# Side-chain swaps in a minibinder against a DinB family protein

The target was a DinB family protein from Actinomycetes.

Target sequence: MTEQFRVDPPTVADERAMLQGYLDFHRGTLLWKLSGLTDEQLVQRAVDPSSMSLIGLVRHMSEVEKYWFHRALAGHDSPPKYWSAEFPDGDFDHVDPAIVAEDLEDFRQIVKTSDALAANYALADTFLRPGQEPPHSLRYLYMHMIQEYARHNGHADLLRQRLDGATGE

Starting minibinder sequence: MSFYDKDYKYREIALLLAKKILAESGRADDPEALRETYARAYDVLKAHGYRKMSPLEIRALIDRLR

In silico complex, binder last:
Amino acid sequence: MTEQFRVDPPTVADERAMLQGYLDFHRGTLLWKLSGLTDEQLVQRAVDPSSMSLIGLVRHMSEVEKYWFHRALAGHDSPPKYWSAEFPDGDFDHVDPAIVAEDLEDFRQIVKTSDALAANYALADTFLRPGQEPPHSLRYLYMHMIQEYARHNGHADLLRQRLDGATGE
Amino acid sequence: MSFYDKDYKYREIALLLAKKILAESGRADDPEALRETYARAYDVLKAHGYRKMSPLEIRALIDRLR
């Protein structure tokens, strides 16, 4: 984890490259916020009364990636990995220092799959979410993912500050 | 968590419940019944604020929506 490199988004590029660049920047920022911490710190719920932990945020974003890119966009059978109807907050509630390395590797693989699947679509292409929801475009999906990561990176900032005092984006 | 973080989970839960309901009633191969049962399940979950449901509450919901 200490070798995670974050790449700045392009300042001038076509729309697809701008969206991908901002998504990648935020994906990298989330992982960067975990750098240099122990597995025990990564599972700690450092901002009471929230159940969020840094690894919980990674697990959560794995689920959001799977839902939007794998299941909604590409139509894959991609059920929740960490949460279920019985445990709807299992992504946050079931964190465990013993599986942090696995959770991180799974996130990297999920993101790689998301990008491979998205490469088959144009920004204007539409899809139906599960349950025959209103159509969404891949453009919308990118904007939503950027929004989702940006919110959770703000949460990660506060969690990191509580754990070791580190600040910064 | 925000509304958006919970809404997608509870849409998935509603779909799973609808499939279970139809399987238990021998209607697993009825796409219209699935859509209708899903919509009913989702409306209930949304109306209760996306609260976690106990196994007994889930059974009661299943029985209600049959």

All structures, and the effect attributed to each swap, came from computational prediction rather than measurement.

## Trial 1: Y8F

Y8F, in the binder's first helix, strengthened the modelled interaction. The tyrosine had rested against target V64 and Y67; phenylalanine kept both and also reached H60 and E63, suggesting that the ring fitted better without its hydroxyl. Binder Y4 gained contacts with target M52, H60 and D89, although some polar links elsewhere were lost. This design became the incumbent, the basis for subsequent swaps.

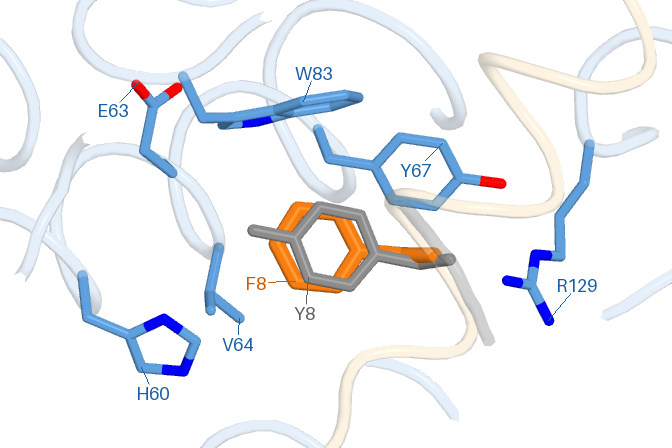
Y8F beside target H60, E63, V64 and Y67, with the old side chain in gray, the new in orange and target residues in blue. Dashes in these pictures mark polar contacts in a single prediction; the description keeps to bonds found in a majority of the models.

## Trial 2: Y4D/I13E

With Y4D/I13E, the modelled interaction became much weaker. In the incumbent, Y4 of the N-terminal loop lay against target M52, H60 and F92 and hydrogen-bonded to D89, while I13 in the first helix met target W83 and A85. The variant could not be placed reliably. Putting acids at these packing positions probably cost nonpolar contact, and the pair was discarded.

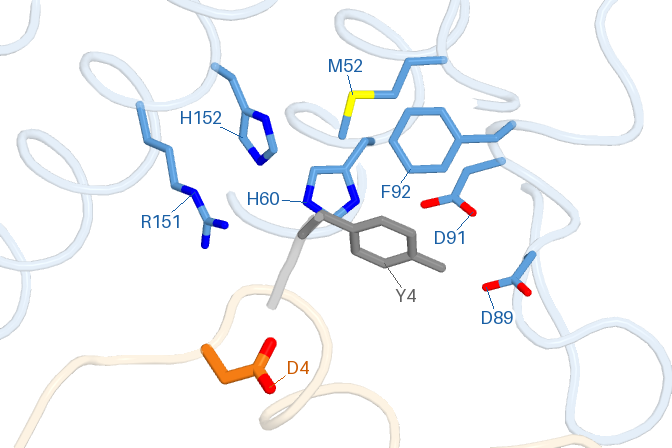
Y4D, laid onto the earlier design's pose, near target M52, H60, D89 and F92.

## Trial 3: D7L/Y10L

D7L/Y10L, both in the first helix, greatly weakened the modelled interaction. Binder D7 had formed a salt bridge with target R129, and binder Y10 had leaned on target P88. Leucine offers neither a charge nor a flat ring, but without a trustworthy pose the cause remained uncertain. The incumbent stood.

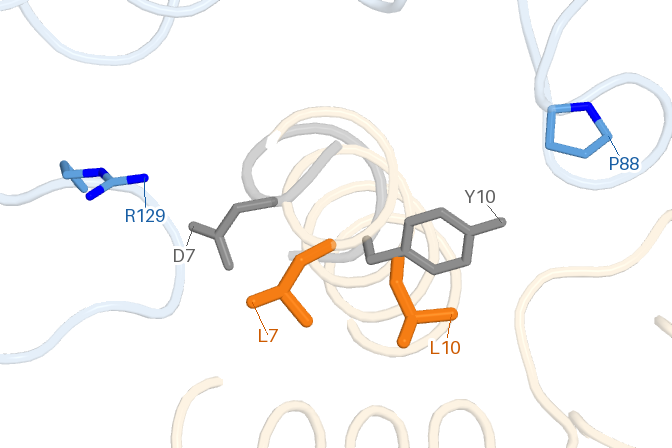
D7L/Y10L with target P88 and R129.

## Trial 4: Y10R/R11I

The modelled interaction was weaker after Y10R/R11I, and neither swap was kept. Arginine at binder position 10 lost the tyrosine's contact with target P88. Binder R11 had hydrogen-bonded to target Q132 while lying near the like-charged R129; isoleucine simply rested against Q132 and Y67. The binder shifted, and its Y4 left target H60 and F92, losses that may have outweighed any relief of repulsion.

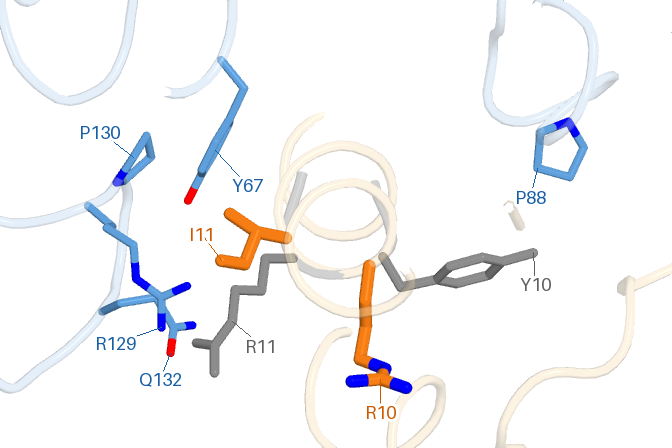
Y10R/R11I near target Y67, P88, R129 and Q132.

## Trial 5: F8P/I13M

F8P/I13M left the modelled interaction far weaker and was rejected. The swaps removed the ring lying against target H60, E63, V64 and Y67 and the branched side chain touching target W83 and A85. No dependable pose emerged. Proline may also have distorted the first helix, although its effect could not be separated from that of methionine.

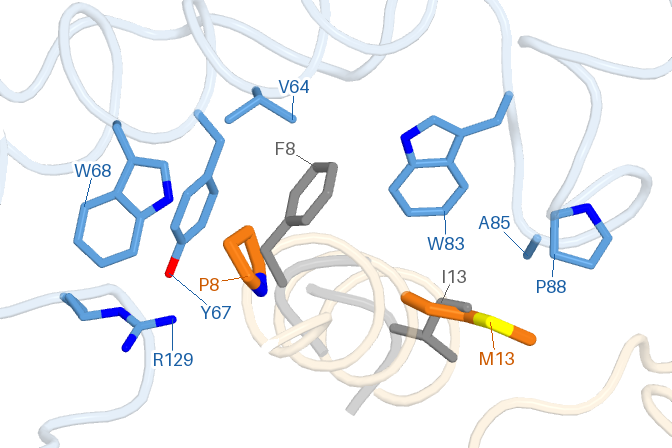
F8P/I13M alongside target V64, Y67, W83 and A85.

## Trial 6: K6H/Y10E

A much weaker modelled interaction followed K6H/Y10E. In the incumbent's first helix, K6 paired with target D89 and Y10 covered target P88. The variant's placement was uncertain, but removing a positive charge and adding a negative one plausibly suited this acidic target loop poorly. The pair was dropped.

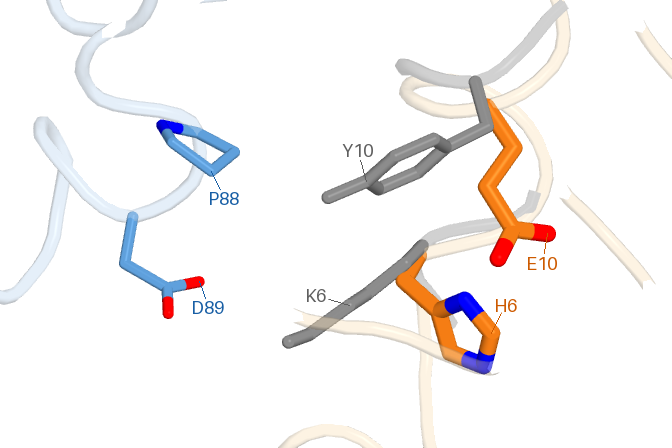
K6H/Y10E next to target P88 and D89.

## Trial 7: Y4F/E12M

Y4F/E12M weakened the modelled interaction and was set aside. Phenylalanine at binder position 4 held none of the tyrosine's contacts steadily, hinting that the hydrogen bond to target D89 helped to seat the ring. In the first helix, M12 kept the glutamate's packing against target Y67, R71 and W83 and added P80, but gave up the salt bridge to R71. Either loss could have been responsible.

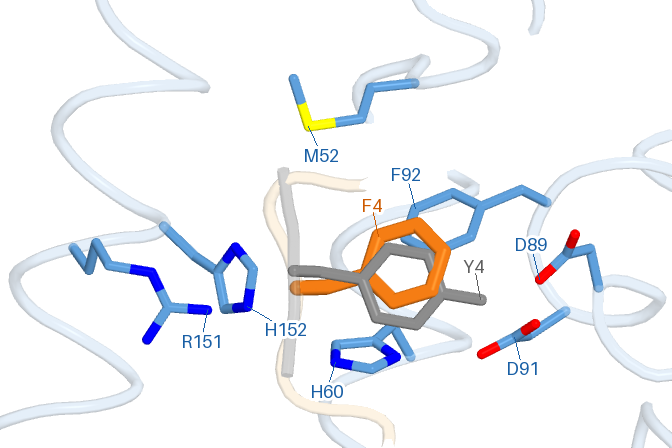
Y4F with target M52, H60, D89 and F92.

## Trial 8: K9V

The single swap K9V made the modelled interaction much weaker. From the first helix, lysine had lain along target W83, hydrogen-bonded to the P88 backbone and formed a salt bridge with D91. Valine touched W83 and P88 but could make neither polar link, so the site appeared to need the lysine's reach and charged tip. K9 was retained.

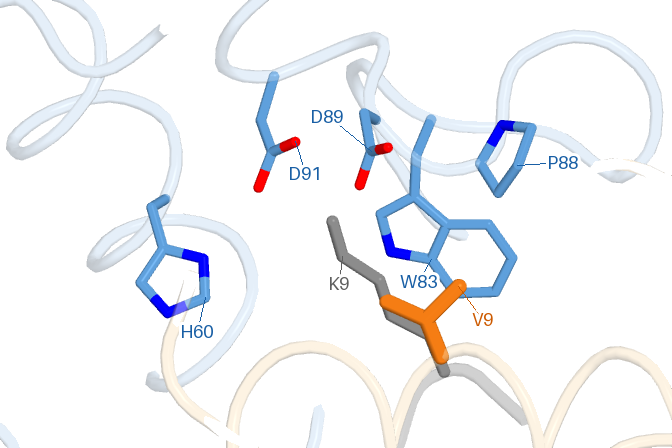
K9V among target W83, P88, D89 and D91.

## Trial 9: Y38F/K52P

With Y38F/K52P, the modelled interaction grew stronger. In the second helix, the ring at position 38 stayed on target G131 and exchanged contact with Q132 for E133. In the binder loop that followed, proline preserved the lysine's packing against target P88 but lost its hydrogen bond to the E86 backbone. These contacts did not clearly explain the gain, though proline may have stiffened the loop. Both swaps entered the incumbent.

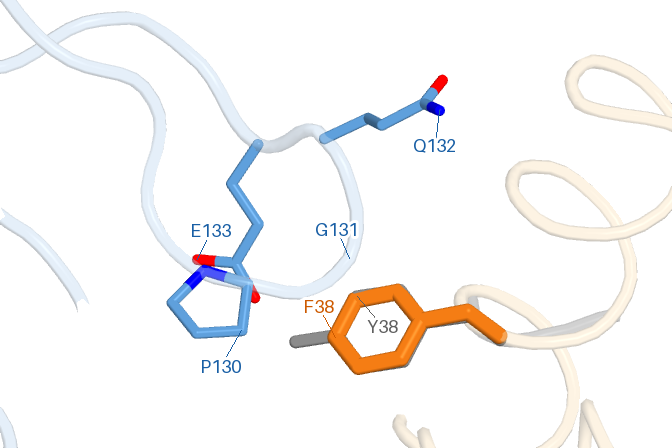
Y38F beside target P130, G131, Q132 and E133.

## Trial 10: F8M/R11D

F8M/R11D sharply weakened the modelled interaction and was discarded. Methionine retained target V64 and Y67 but lost H60 and E63. Binder R11, which in this incumbent formed a salt bridge with target E133, gave way to an aspartate that paired with R129 and hydrogen-bonded to Y67 and Q132. Despite those links, the binder moved and its Y4 lost target H60, D89 and F92, which may have contributed to the decline.

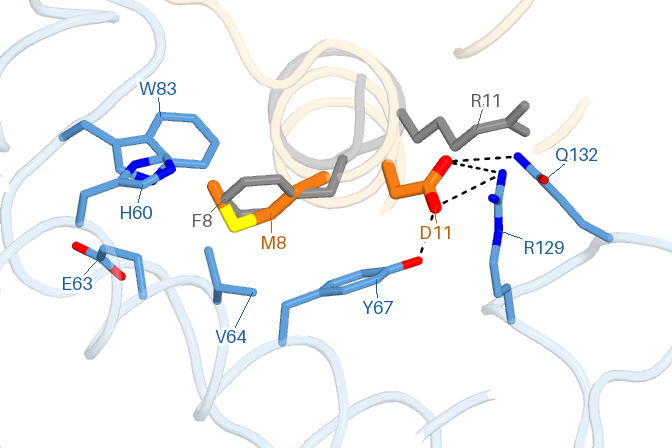
F8M/R11D with target H60, V64, Y67, R129 and Q132.

## Trial 11: F3D/L15D

The modelled interaction became weaker with F3D/L15D. F3, in the binder's N-terminal loop, had only grazed target M52, R151 and H155, and aspartate there found no lasting partner. In the first helix, D15 kept the leucine's contact with target P130 and added a salt bridge to R71. That gain apparently did not offset a change of pose that drew binder Y4 away from target H60, D89 and F92. The incumbent remained.

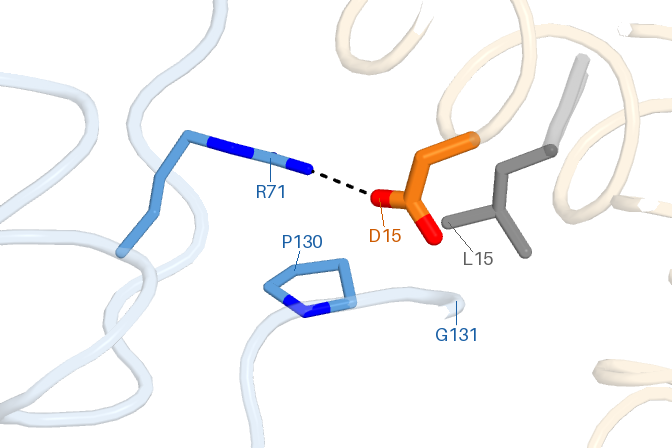
L15D near target R71, P130 and G131.

## Trial 12: R11D

On its own, R11D produced a far weaker modelled interaction and was not adopted. Aspartate again traded the salt bridge to target E133 for one to R129, with hydrogen bonds to Y67 and Q132. Binder D7 lost its own bridge to R129, possibly through competition, while binder Y50 came against target P88 and hydrogen-bonded to its backbone. The new contacts looked favorable and did not account for so large a decline.

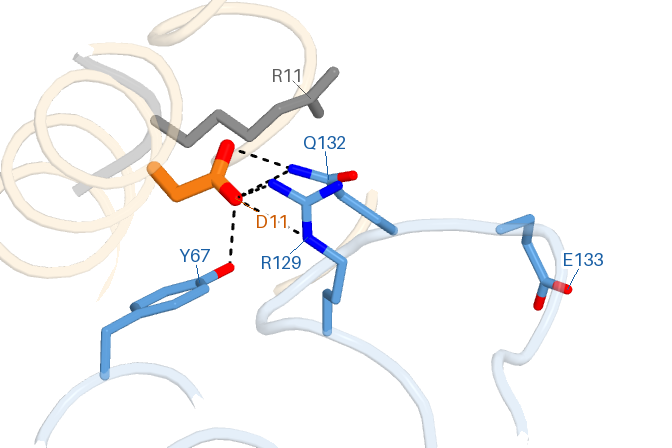
R11D among target Y67, R129, Q132 and E133.

## Trial 13: F8M

F8M alone weakened the modelled interaction. Of the target residues that phenylalanine had touched, methionine kept only Y67, and binder Y4 and K6 both lost their links to target D89. A flexible chain seemed to cover this face of the target helix less well than a broad, rigid ring. F8 stayed.

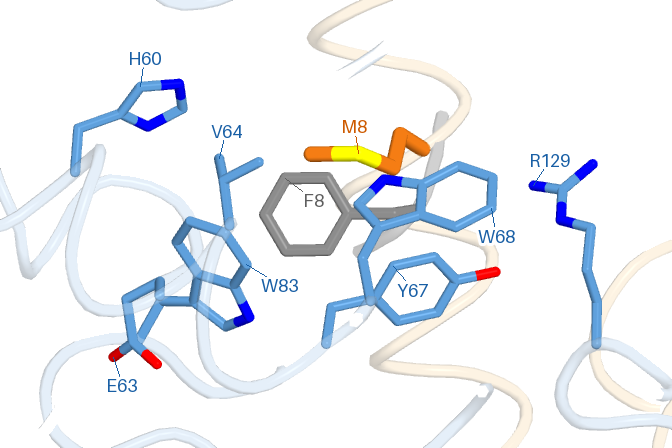
F8M beside target H60, E63, V64 and Y67.

## Trial 14: F8Y/R35L

After F8Y/R35L, the modelled interaction was much weaker. The restored tyrosine touched only target Y67, and leucine in the second helix lost the contact that R35 had made with target Q132. The binder also changed position, separating its Y4 from target D89 and F92. The result agreed with the earlier preference for F8, but either swap could have contributed, and neither was kept.

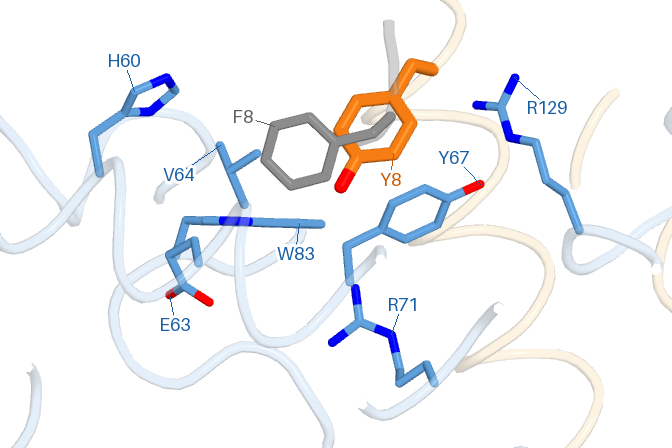
F8Y near target H60, E63, V64 and Y67.

## Trial 15: Y4F/K6M

Y4F/K6M greatly weakened the modelled interaction and was rejected. As in trial 7, binder F4 failed to settle where tyrosine had met target M52, H60, D89 and F92. Methionine at binder position 6 touched target P88 in place of the lysine's salt bridge to D89. Each swap thus removed a polar partner of D89, a possible reason for the loss.

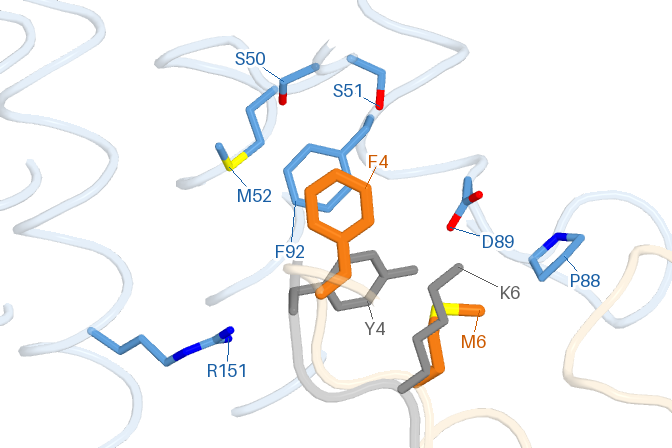
Y4F/K6M with target M52, P88, D89 and F92.

## Trial 16: R35K

R35K made the modelled interaction far weaker, although it preserved the charge. Arginine had rested against target Q132, and the lysine variant yielded no reliable pose. Together with trial 14, this suggested a role for arginine's length or flat guanidinium group, though the Q132 contact hardly explained the size of the effect. The incumbent kept R35.

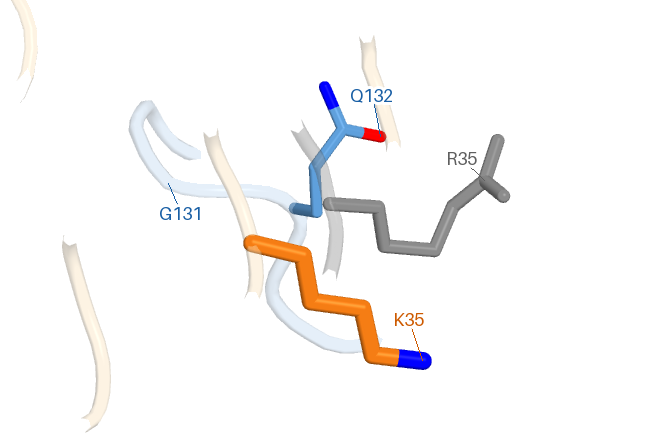
R35K next to target G131 and Q132.

## Trial 17: R11D/Y50L

R11D/Y50L strengthened the modelled interaction and became the incumbent. Where binder R11 had paired with target E133 beside the like-charged R129, aspartate again bridged to R129 and hydrogen-bonded to Y67 and Q132. In the loop after the second helix, Y50 had lacked a stable partner, whereas leucine lay against target P88. The backbone of binder S2 also gained a hydrogen bond to target R151.

This variant differed from that of trial 12 only by Y50L, so leucine was the more favorable residue when D11 was present. Tyrosine had also reached target P88 in that trial, and perhaps the smaller leucine fitted there with less strain. Y50L was never tried alone.

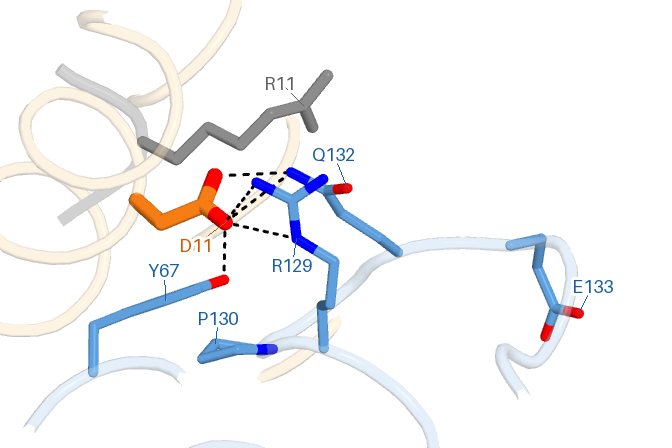
R11D alongside target Y67, R129, Q132 and E133.

## Trial 18: F38Y

With F38Y, the modelled interaction became weaker, and F38 was retained. Tyrosine kept the packing against target P130 and G131 and even added a hydrogen bond to the P130 backbone. The contacts alone did not explain the result; one possibility was that the bond failed to repay the cost of stripping water from the hydroxyl.

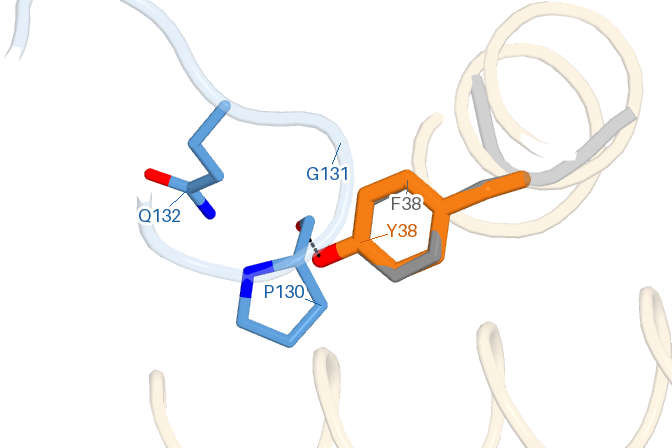
F38Y beside target P130, G131 and Q132.

## The design carrying Y8F/R11D/Y38F/Y50L/K52P

The best design was that of trial 17. Its modelled interaction was far stronger than that of the starting design, and its interface was predicted with confidence.

Final sequence: MSFYDKDFKYDEIALLLAKKILAESGRADDPEALRETFARAYDVLKAHGLRPMSPLEIRALIDRLR

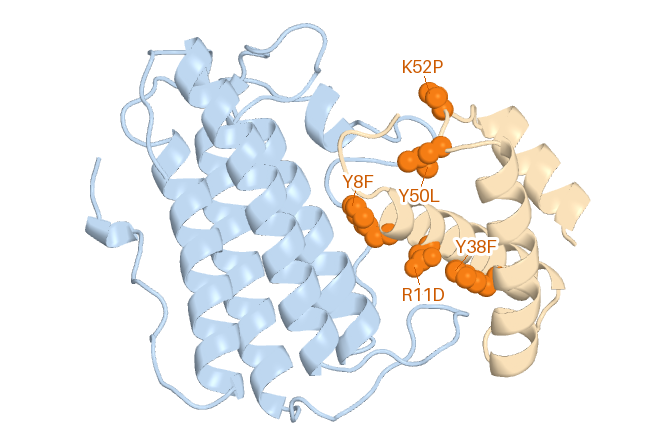
The whole final complex, with the target in pale blue, the binder in pale orange and the side chains changed by Y8F/R11D/Y38F/Y50L/K52P as orange spheres.

The predictions favored an interface carried by the binder's first helix and the loop before it. The clearest preferences were for phenylalanine at position 8, spanning target H60, E63, V64 and Y67, and for a long, positive lysine at position 9, joining target W83, P88 and D91. Support for other binder residues came only from paired swaps: Y4, with its ring on target H60 and F92 and a hydrogen bond to D89; acidic E12 opposite target R71; and nonpolar I13 against target W83 and A85.

Around this core, the predictions favored arginine at binder position 35, phenylalanine at 38 against target P130 and G131, and nonpolar L50 and P52 beside target P88, although the proline's contribution was never isolated. Aspartate at binder position 11 complemented target R129, but was favored only together with L50.

The changes to avoid, on this computed evidence, were exchanging binder F8 for a flexible or more polar residue, shortening K9 to valine, replacing R35 even with lysine, and adding a hydroxyl to F38. Every pair that altered binder Y4, K6, Y10 or I13 also fared worse. An added salt bridge or hydrogen bond did not by itself ensure a stronger modelled interaction, particularly when existing packing was lost.